Designing a minibinder against a Synergistales thiamine-binding protein domain-containing protein

Target sequence: MPVRPSGCRRKRVKQGRREEKIPERERGIPVCSLEKTMTCELSFLPIQAEDYSSEVKKVLSMIKNSGLEHIVGDMSTTVRGDPQTVWSLVEAIYDSMFTQCRFVLDIRVSNVCGCN

Starting binder, 66 residues: MSSSDKEELIKAYEQAIKNYKKQLKRIRSGDIKDDEDEELALAIAQNLRKLEQHYERFLQIYFGDS

Backbone model:
């Protein structure tokens, strides 16, 4: 909220304020309240396609071009960043692939791993 | 869900699993190794595991509680 200090509240300008925090900030609590981020575990699974690798490559390209931080790991693919951008990526994947193949799109979103 | 729709989905799942196994084997044979190939291999391996889980759940739902 407006205030409880981080370096500050000086009230100044507009910041329209709102954000939350501060203060309790990095000084004794590792809190993510100042940076709103979303972590999304994403899996695009074609189940009926002429070329499964080609469809997967298309989606990997969308993820890479999204500007979001991402990791293609051993167990899962994760993206992280501004929630509006994450949701836009998910929507773009579904909409652009809807006519390309039959697929399952698994998503899991969380705010608990967004502090980094 | 009709009986023919279920059979069509079984066929799609089994074909997809077969295809993912084949593609993963080809990538891991070491023919081409750059960062893009590595990411594709990881994504295909993720997909194979998750697709087998989805297939198992599908079979449980539509053939396990008749």
């Amino acid at each position: 909220m407006p205030v409880r200090p981080s370096g500050c509240r000086r009230k100044r300008v507009k910041q329209g304020r709102r954000e939350e925090k501060i203060p309790e900030r990095e000084r004794g609590i590792p809190v993510c309240s100042l940076e709103k981020t979303m972590t999304c575990e994403l899996s695009f699974l074609p189940i009926q396609a002429e070329d499964y690798s080609s469809e997967v490559k298309k989606v990997l390209s969308m993820i890479k071009n999204s500007g979001l931080e991402h990791i293609v790991g051993d167990m899962s693919t994760t993206v992280r960043g501004d929630p509006q951008t994450v949701w836009s990526l998910v929507e773009a994947i579904y909409d652009s692939m809807f006519t390309q193949c039959r697929f399952v799109l698994d998503i899991r979103v969380s705010n608990v791993c967004g502090c980094n | 869900m009709s009986s023919s729709d279920k059979e069509e989905l079984i066929k799609a799942y089994e074909q997809a699993i077969k295809n993912y196994k084949k593609q993963l084997k080809r990538i891991r044979s070491g023919d081409i190794k750059d960062d893009e190939d590595e990411e594709l291999a990881l994504a295909i391996a993720q997909n194979l595991r998750k697709l087998e889980q989805h297939y198992e759940r599908f079979l449980q739902i539509y053939f396990g509680d008749s």

The site combines target strands, including the stretch from S43 to Q48, with a helix carrying Y52, S53, V56, K57, L60 and K64, and a loop from G73 to S76. The binder's first helix lies by target I47 and Y52, while its second reaches across the helix, loop and strands. All structures and binding effects here come from calculation, not experiment. Each step modifies the current lead, the best design so far, and is compared with it.

Step 1. Y13->L, in the binder's first helix, leaves predicted binding about the same. The tyrosine only grazes target I47, whereas leucine rests against it. That closer hydrophobic contact brings no clear gain, and the starting design remains the current lead.

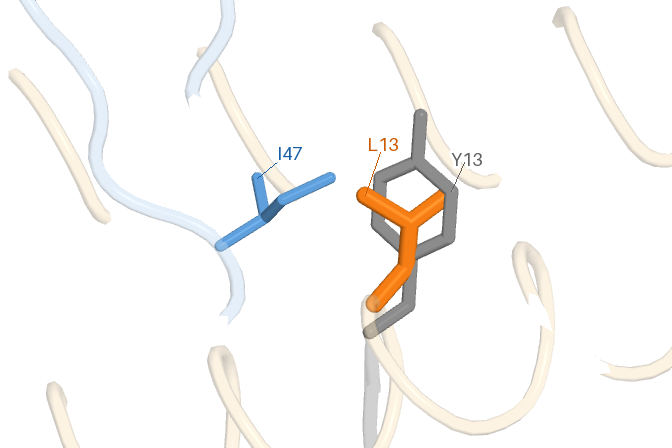
Y13->L beside target I47, with the old side chain in gray, the new one in orange and target residues in blue. Each close-up shows one of several predicted models, with close polar atoms joined by dashes; the text follows the consensus of the predictions, so the two can differ.

Step 2. A16->T, also in the first helix, makes predicted binding much weaker. Alanine sits against target I47 and Y52, but the threonine variant cannot be placed reliably on the target. A branched, partly polar side chain probably fits this snug hydrophobic spot poorly. Alanine stays.

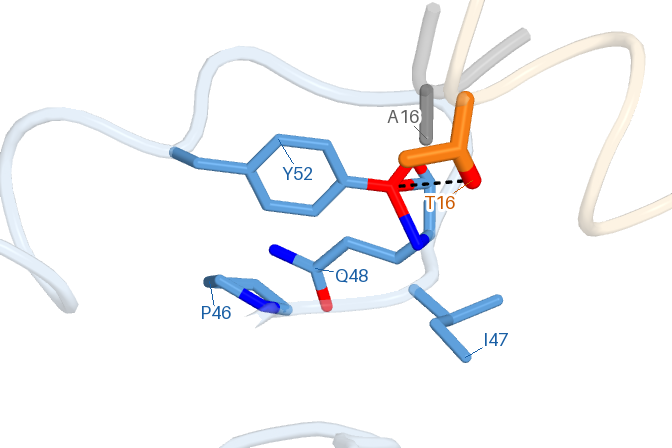
A16->T with target P46, I47, Q48 and Y52.

Step 3. With L40->D in the second helix, predicted binding is far weaker. Leucine lies along target S53, V56 and K57, and no dependable complex emerges without it. Aspartate likely trades useful hydrophobic cover for a charge that is costly to bury, even near a lysine. The substitution is dropped.

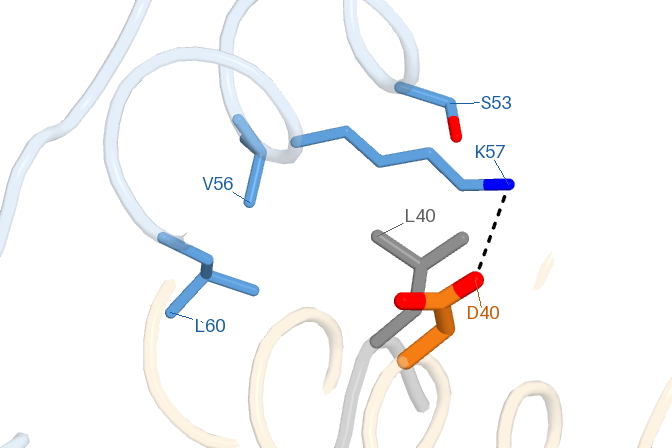
L40->D with target S53, V56, K57 and L60.

Step 4. L42->I, in the second helix, gives weaker predicted binding. Both isomers touch target V72, but binder R49 loses its hydrogen bond to the backbone of target M75. Isoleucine branches close to the main chain, which may shift how the helix meets the loop. The current lead is unchanged.

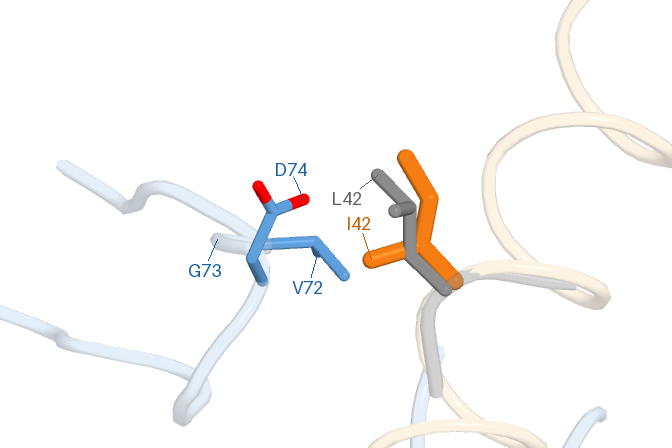
L42->I with target V72, G73 and D74.

Step 5. A16->G, E36->Q, E39->Q and L40->V together weaken predicted binding sharply. The variant's position is uncertain, so only the old contacts offer clues. Binder A16 and L40 both lose hydrophobic bulk, E39 gives up the charge behind its salt bridge with target K64, and E36, which just brushes that lysine, turns neutral too. No single substitution can be blamed, and none is kept.

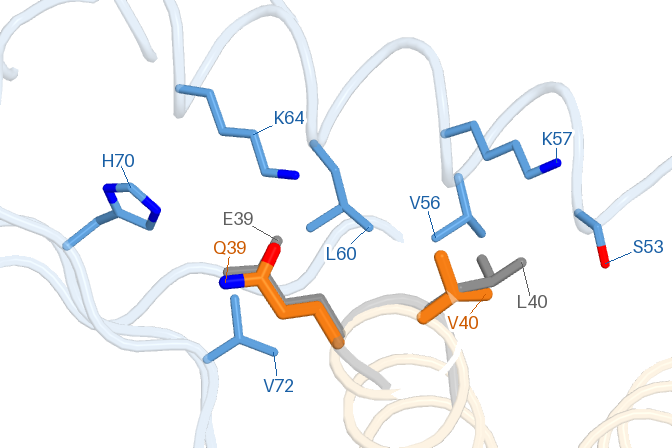
L40->V and E39->Q, laid onto the earlier design's pose, with target S53, V56, K57, L60, K64 and V72.

Step 6. Predicted binding is much weaker after Q46->L, in the middle of the second helix. The glutamine hydrogen-bonds to the backbone of target G73, S76 and T77, and to the T77 side chain. Leucine cannot form these bonds, which plausibly explains why the variant finds no convincing fit. Glutamine stays.

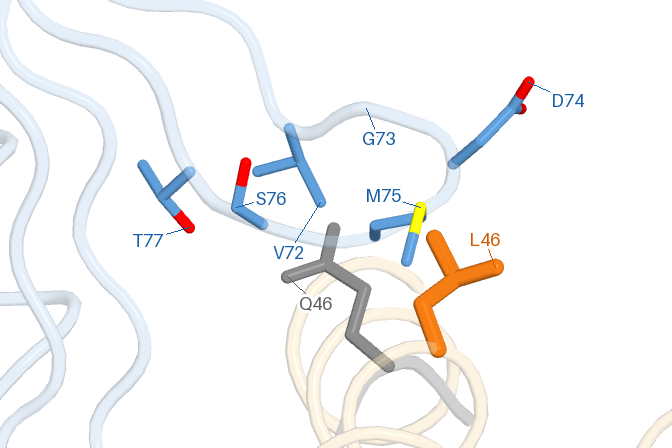
Q46->L with target V72 through T77.

Step 7. L51->G, in the second helix, makes predicted binding stronger. Leucine leans on target L45, which glycine hardly reaches. Other contacts disappear too: binder Q23 with target S53, binder I44 with target V56, and binder R49 with the target M75 backbone. These losses do not explain the gain, though removing bulk might let the helix settle differently. This variant becomes the current lead.

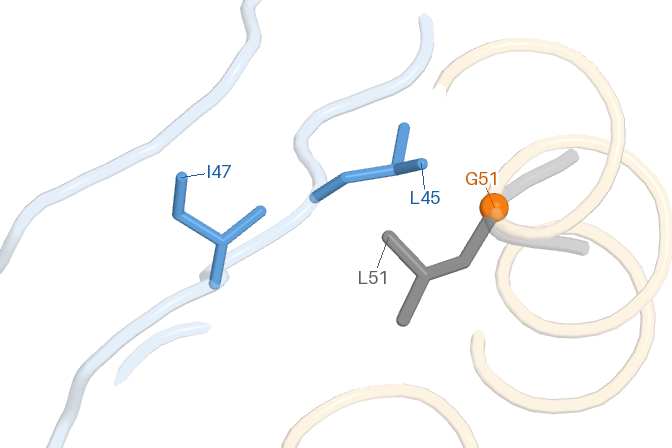
L51->G with target L45 and I47.

Step 8. Pairing N19->K in the first helix with Q46->L gives far weaker predicted binding. Binder N19 had rested on target Y52, and Q46 had bonded to the target loop; the variant has no trustworthy placement. Since Q46->L alone did similar damage in step 6, little can be said about the lysine. Neither is kept.

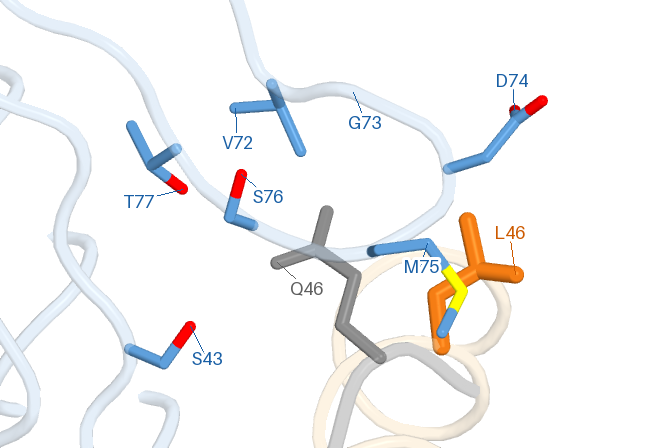
Q46->L with target S43 and V72 through T77.

Step 9. With Y20->V and K50->L, one in each helix, predicted binding is stronger. Valine gives up the tyrosine's hydrogen bond to the target P46 backbone and only skims target L45. Leucine replaces the lysine's contacts at target S43 and L45 with contacts at V104 and D106, while binder H54 lets go of D106. The first helix gains ground, with binder E8, A12 and Q15 meeting target Q48, I47 and Y52 respectively. Leucine may suit this partly hydrophobic strand surface, but the two effects cannot be separated. Both enter the current lead.

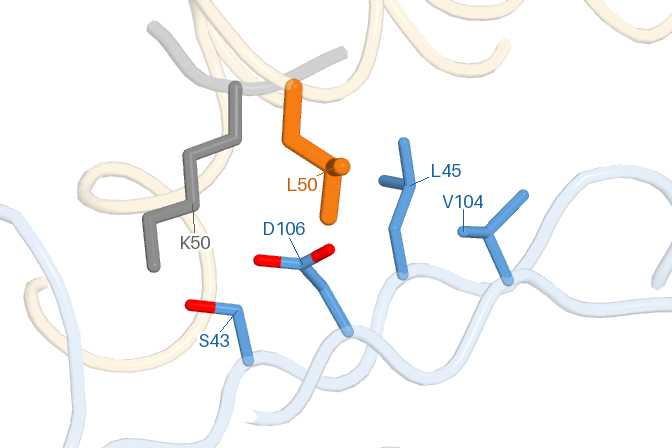
K50->L with target S43, L45, V104 and D106.

Step 10. K18->E, D31->G, E36->D and L42->N leave predicted binding much weaker. Binder positions 18, in the first helix, and 31, in a loop, have no steady target contact before or after. The salt bridge from binder position 36 moves from target K57 to K64, and the asparagine adds a hydrogen bond to the target V72 backbone. Meanwhile binder Q15 and A16 lose target Y52, although binder V20 and I44 pick it up. This reshuffling offers no clear cause, and the set is discarded.

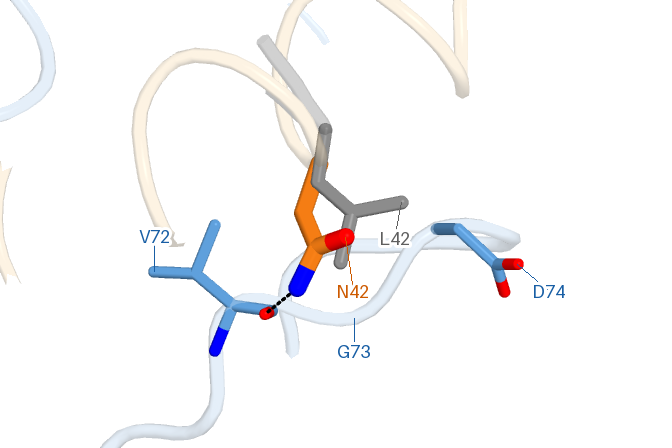
L42->N with target V72, G73 and D74.

Step 11. Combining L9->D, A12->P, E36->K and L50->E weakens predicted binding greatly. No reliable complex results, and there are several suspects. Proline may disrupt the first helix where binder A12 meets target I47 and Q48, and aspartate puts a charge where binder L9 brushed the same residues. The new lysine may repel target K57, formerly a salt-bridge partner, and the new glutamate may repel target D106. The current lead stands.

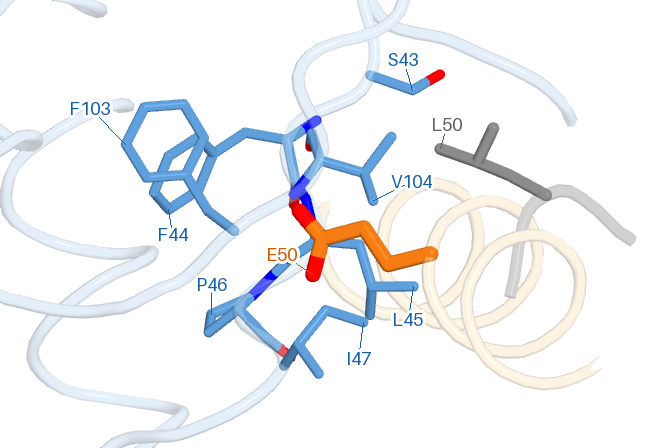
L50->E, laid onto the earlier design's pose, with target S43 through I47, F103 and V104.

Step 12. L42->R makes no real difference to predicted binding. Arginine preserves the leucine's contacts with target V72 and G73 and adds a salt bridge to target D74. Such a pairing may be worth little if water competes for both charges. Leucine is retained.

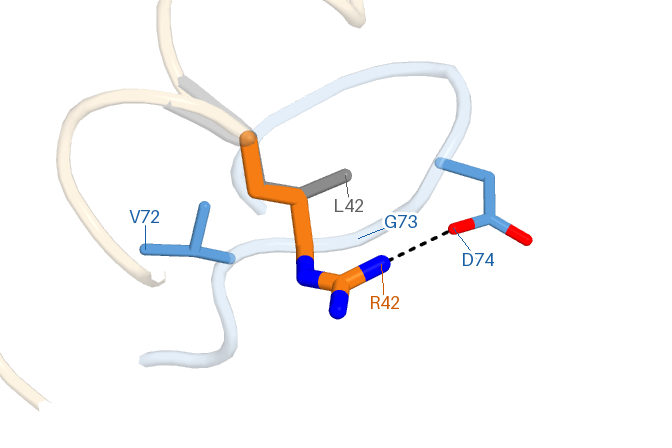
L42->R with target V72, G73 and D74.

Step 13. V20->Y, Q23->D, E39->D and I44->L, spread over both helices, yield stronger predicted binding. The restored tyrosine again hydrogen-bonds to the target P46 backbone. Binder D23 bonds to target S53, where the glutamine had no steady contact, and binder D39 keeps the salt bridge to target K64. Binder L44 only grazes target S53, whereas isoleucine sat against S53 and V56. Elsewhere, binder Q46 gains a hydrogen bond to target S43, while binder E8 and Q15 lose their contacts from step 9. The new hydrogen bonds may outweigh the losses, but credit belongs to the group, which is carried into the current lead.

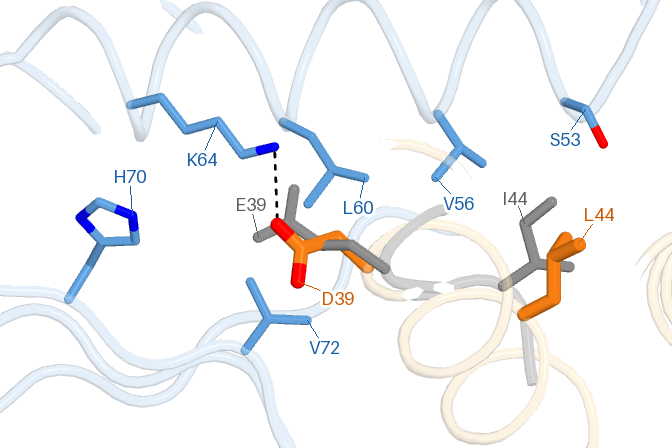
E39->D and I44->L with target S53, V56, L60, K64 and V72.

Step 14. After L42->S, predicted binding is essentially unchanged. Serine still touches target V72 and G73 and hydrogen-bonds to target D74, which binder R28 and A45 now also reach. Polar contacts may make up for the lost bulk, but the current lead keeps its leucine.

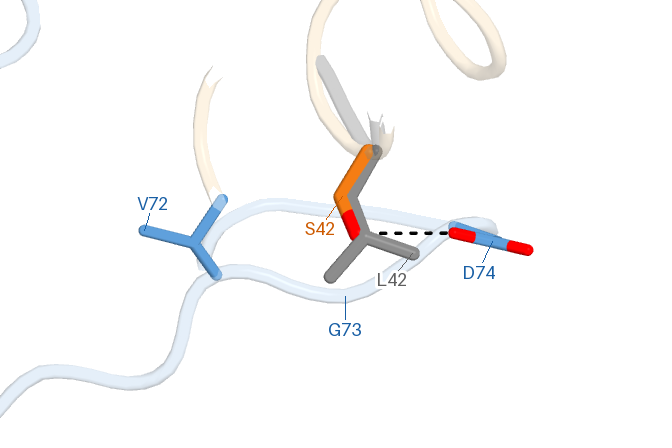
L42->S with target V72, G73 and D74.

Step 15. L9->T with L42->R holds predicted binding roughly level. In the first helix, threonine keeps only the leucine's faint contact with target R102. Arginine again forms a salt bridge with target D74, now with a hydrogen bond to the target V72 backbone. As in step 12, extra polar contacts here bring no evident advantage, and the pair is set aside.

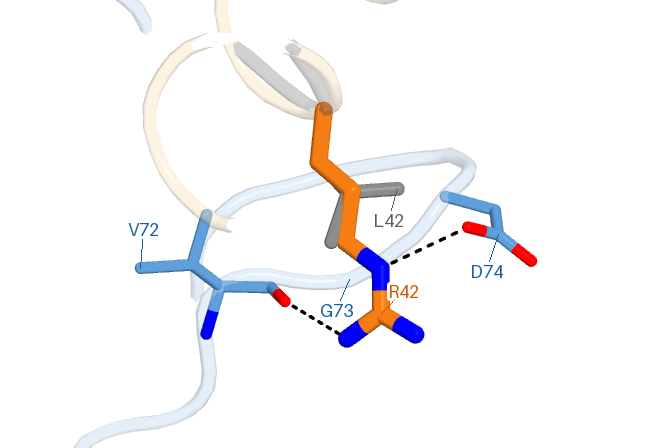
L42->R with target V72, G73 and D74.

Step 16. A16->R and L50->R make predicted binding far weaker. Binder R16 still touches target I47 and Y52. Binder R50 leaves target L45, forming salt bridges with target E41 and D106 and hydrogen bonds to target S43 and the M75 backbone. However, binder A12 loses target I47, and binder Q46 loses its bond to target S43. Crowding at position 16 would fit step 2, but either arginine could be responsible, and neither is adopted.

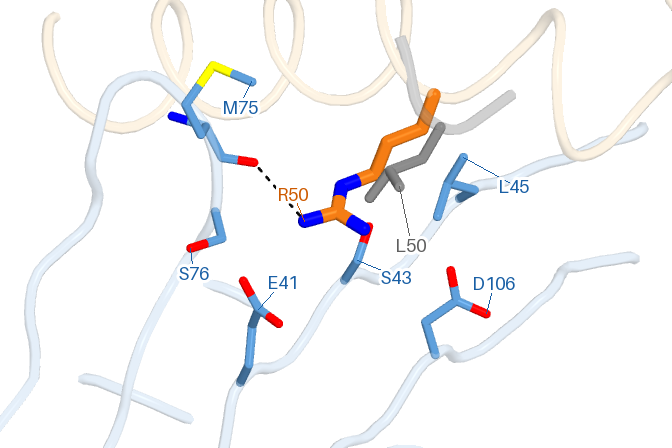
L50->R with target E41, S43, L45, M75, S76 and D106.

The best design overall comes from step 13. It differs from the start by Q23->D, E39->D, I44->L, K50->L and L51->G, and has a confidently modelled interface and much stronger predicted binding.

Final binder: MSSSDKEELIKAYEQAIKNYKKDLKRIRSGDIKDDEDEDLALALAQNLRLGEQHYERFLQIYFGDS

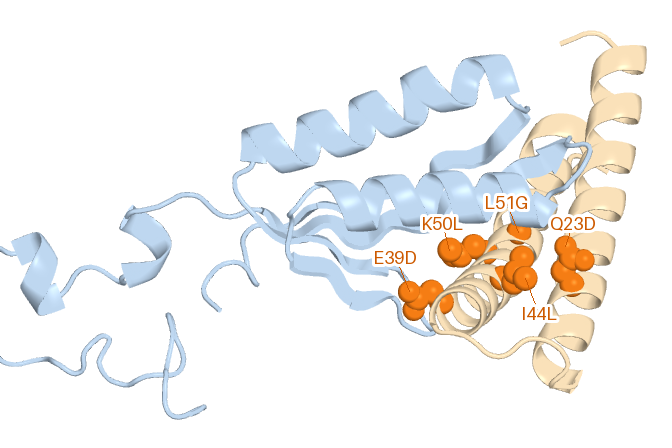
The whole final complex, with the target in pale blue, the binder in pale orange and side chains that differ from the start as orange spheres.

For this target, the predictions favor a binder anchored by a small alanine at 16 against target I47 and Y52, a hydrophobic leucine at 40 along the target helix, and a glutamine at 46 bonding to the target loop. Around these, the best design uses binder Y20 and N47 to bond to the target strand's backbone, D23 to reach target S53, and D39 to pair with target K64. It has leucine at 50 by target L45 and D106, and glycine is favored over leucine at 51. Support for the choices at 20, 23, 39, 44 and 50 comes only from combined substitutions.

Binder position 42 is more forgiving, with leucine, arginine and serine faring alike, though isoleucine does worse. The predictions argue most directly against threonine at 16, aspartate at 40 and leucine at 46, and they suggest that added salt bridges are no guarantee of a better design.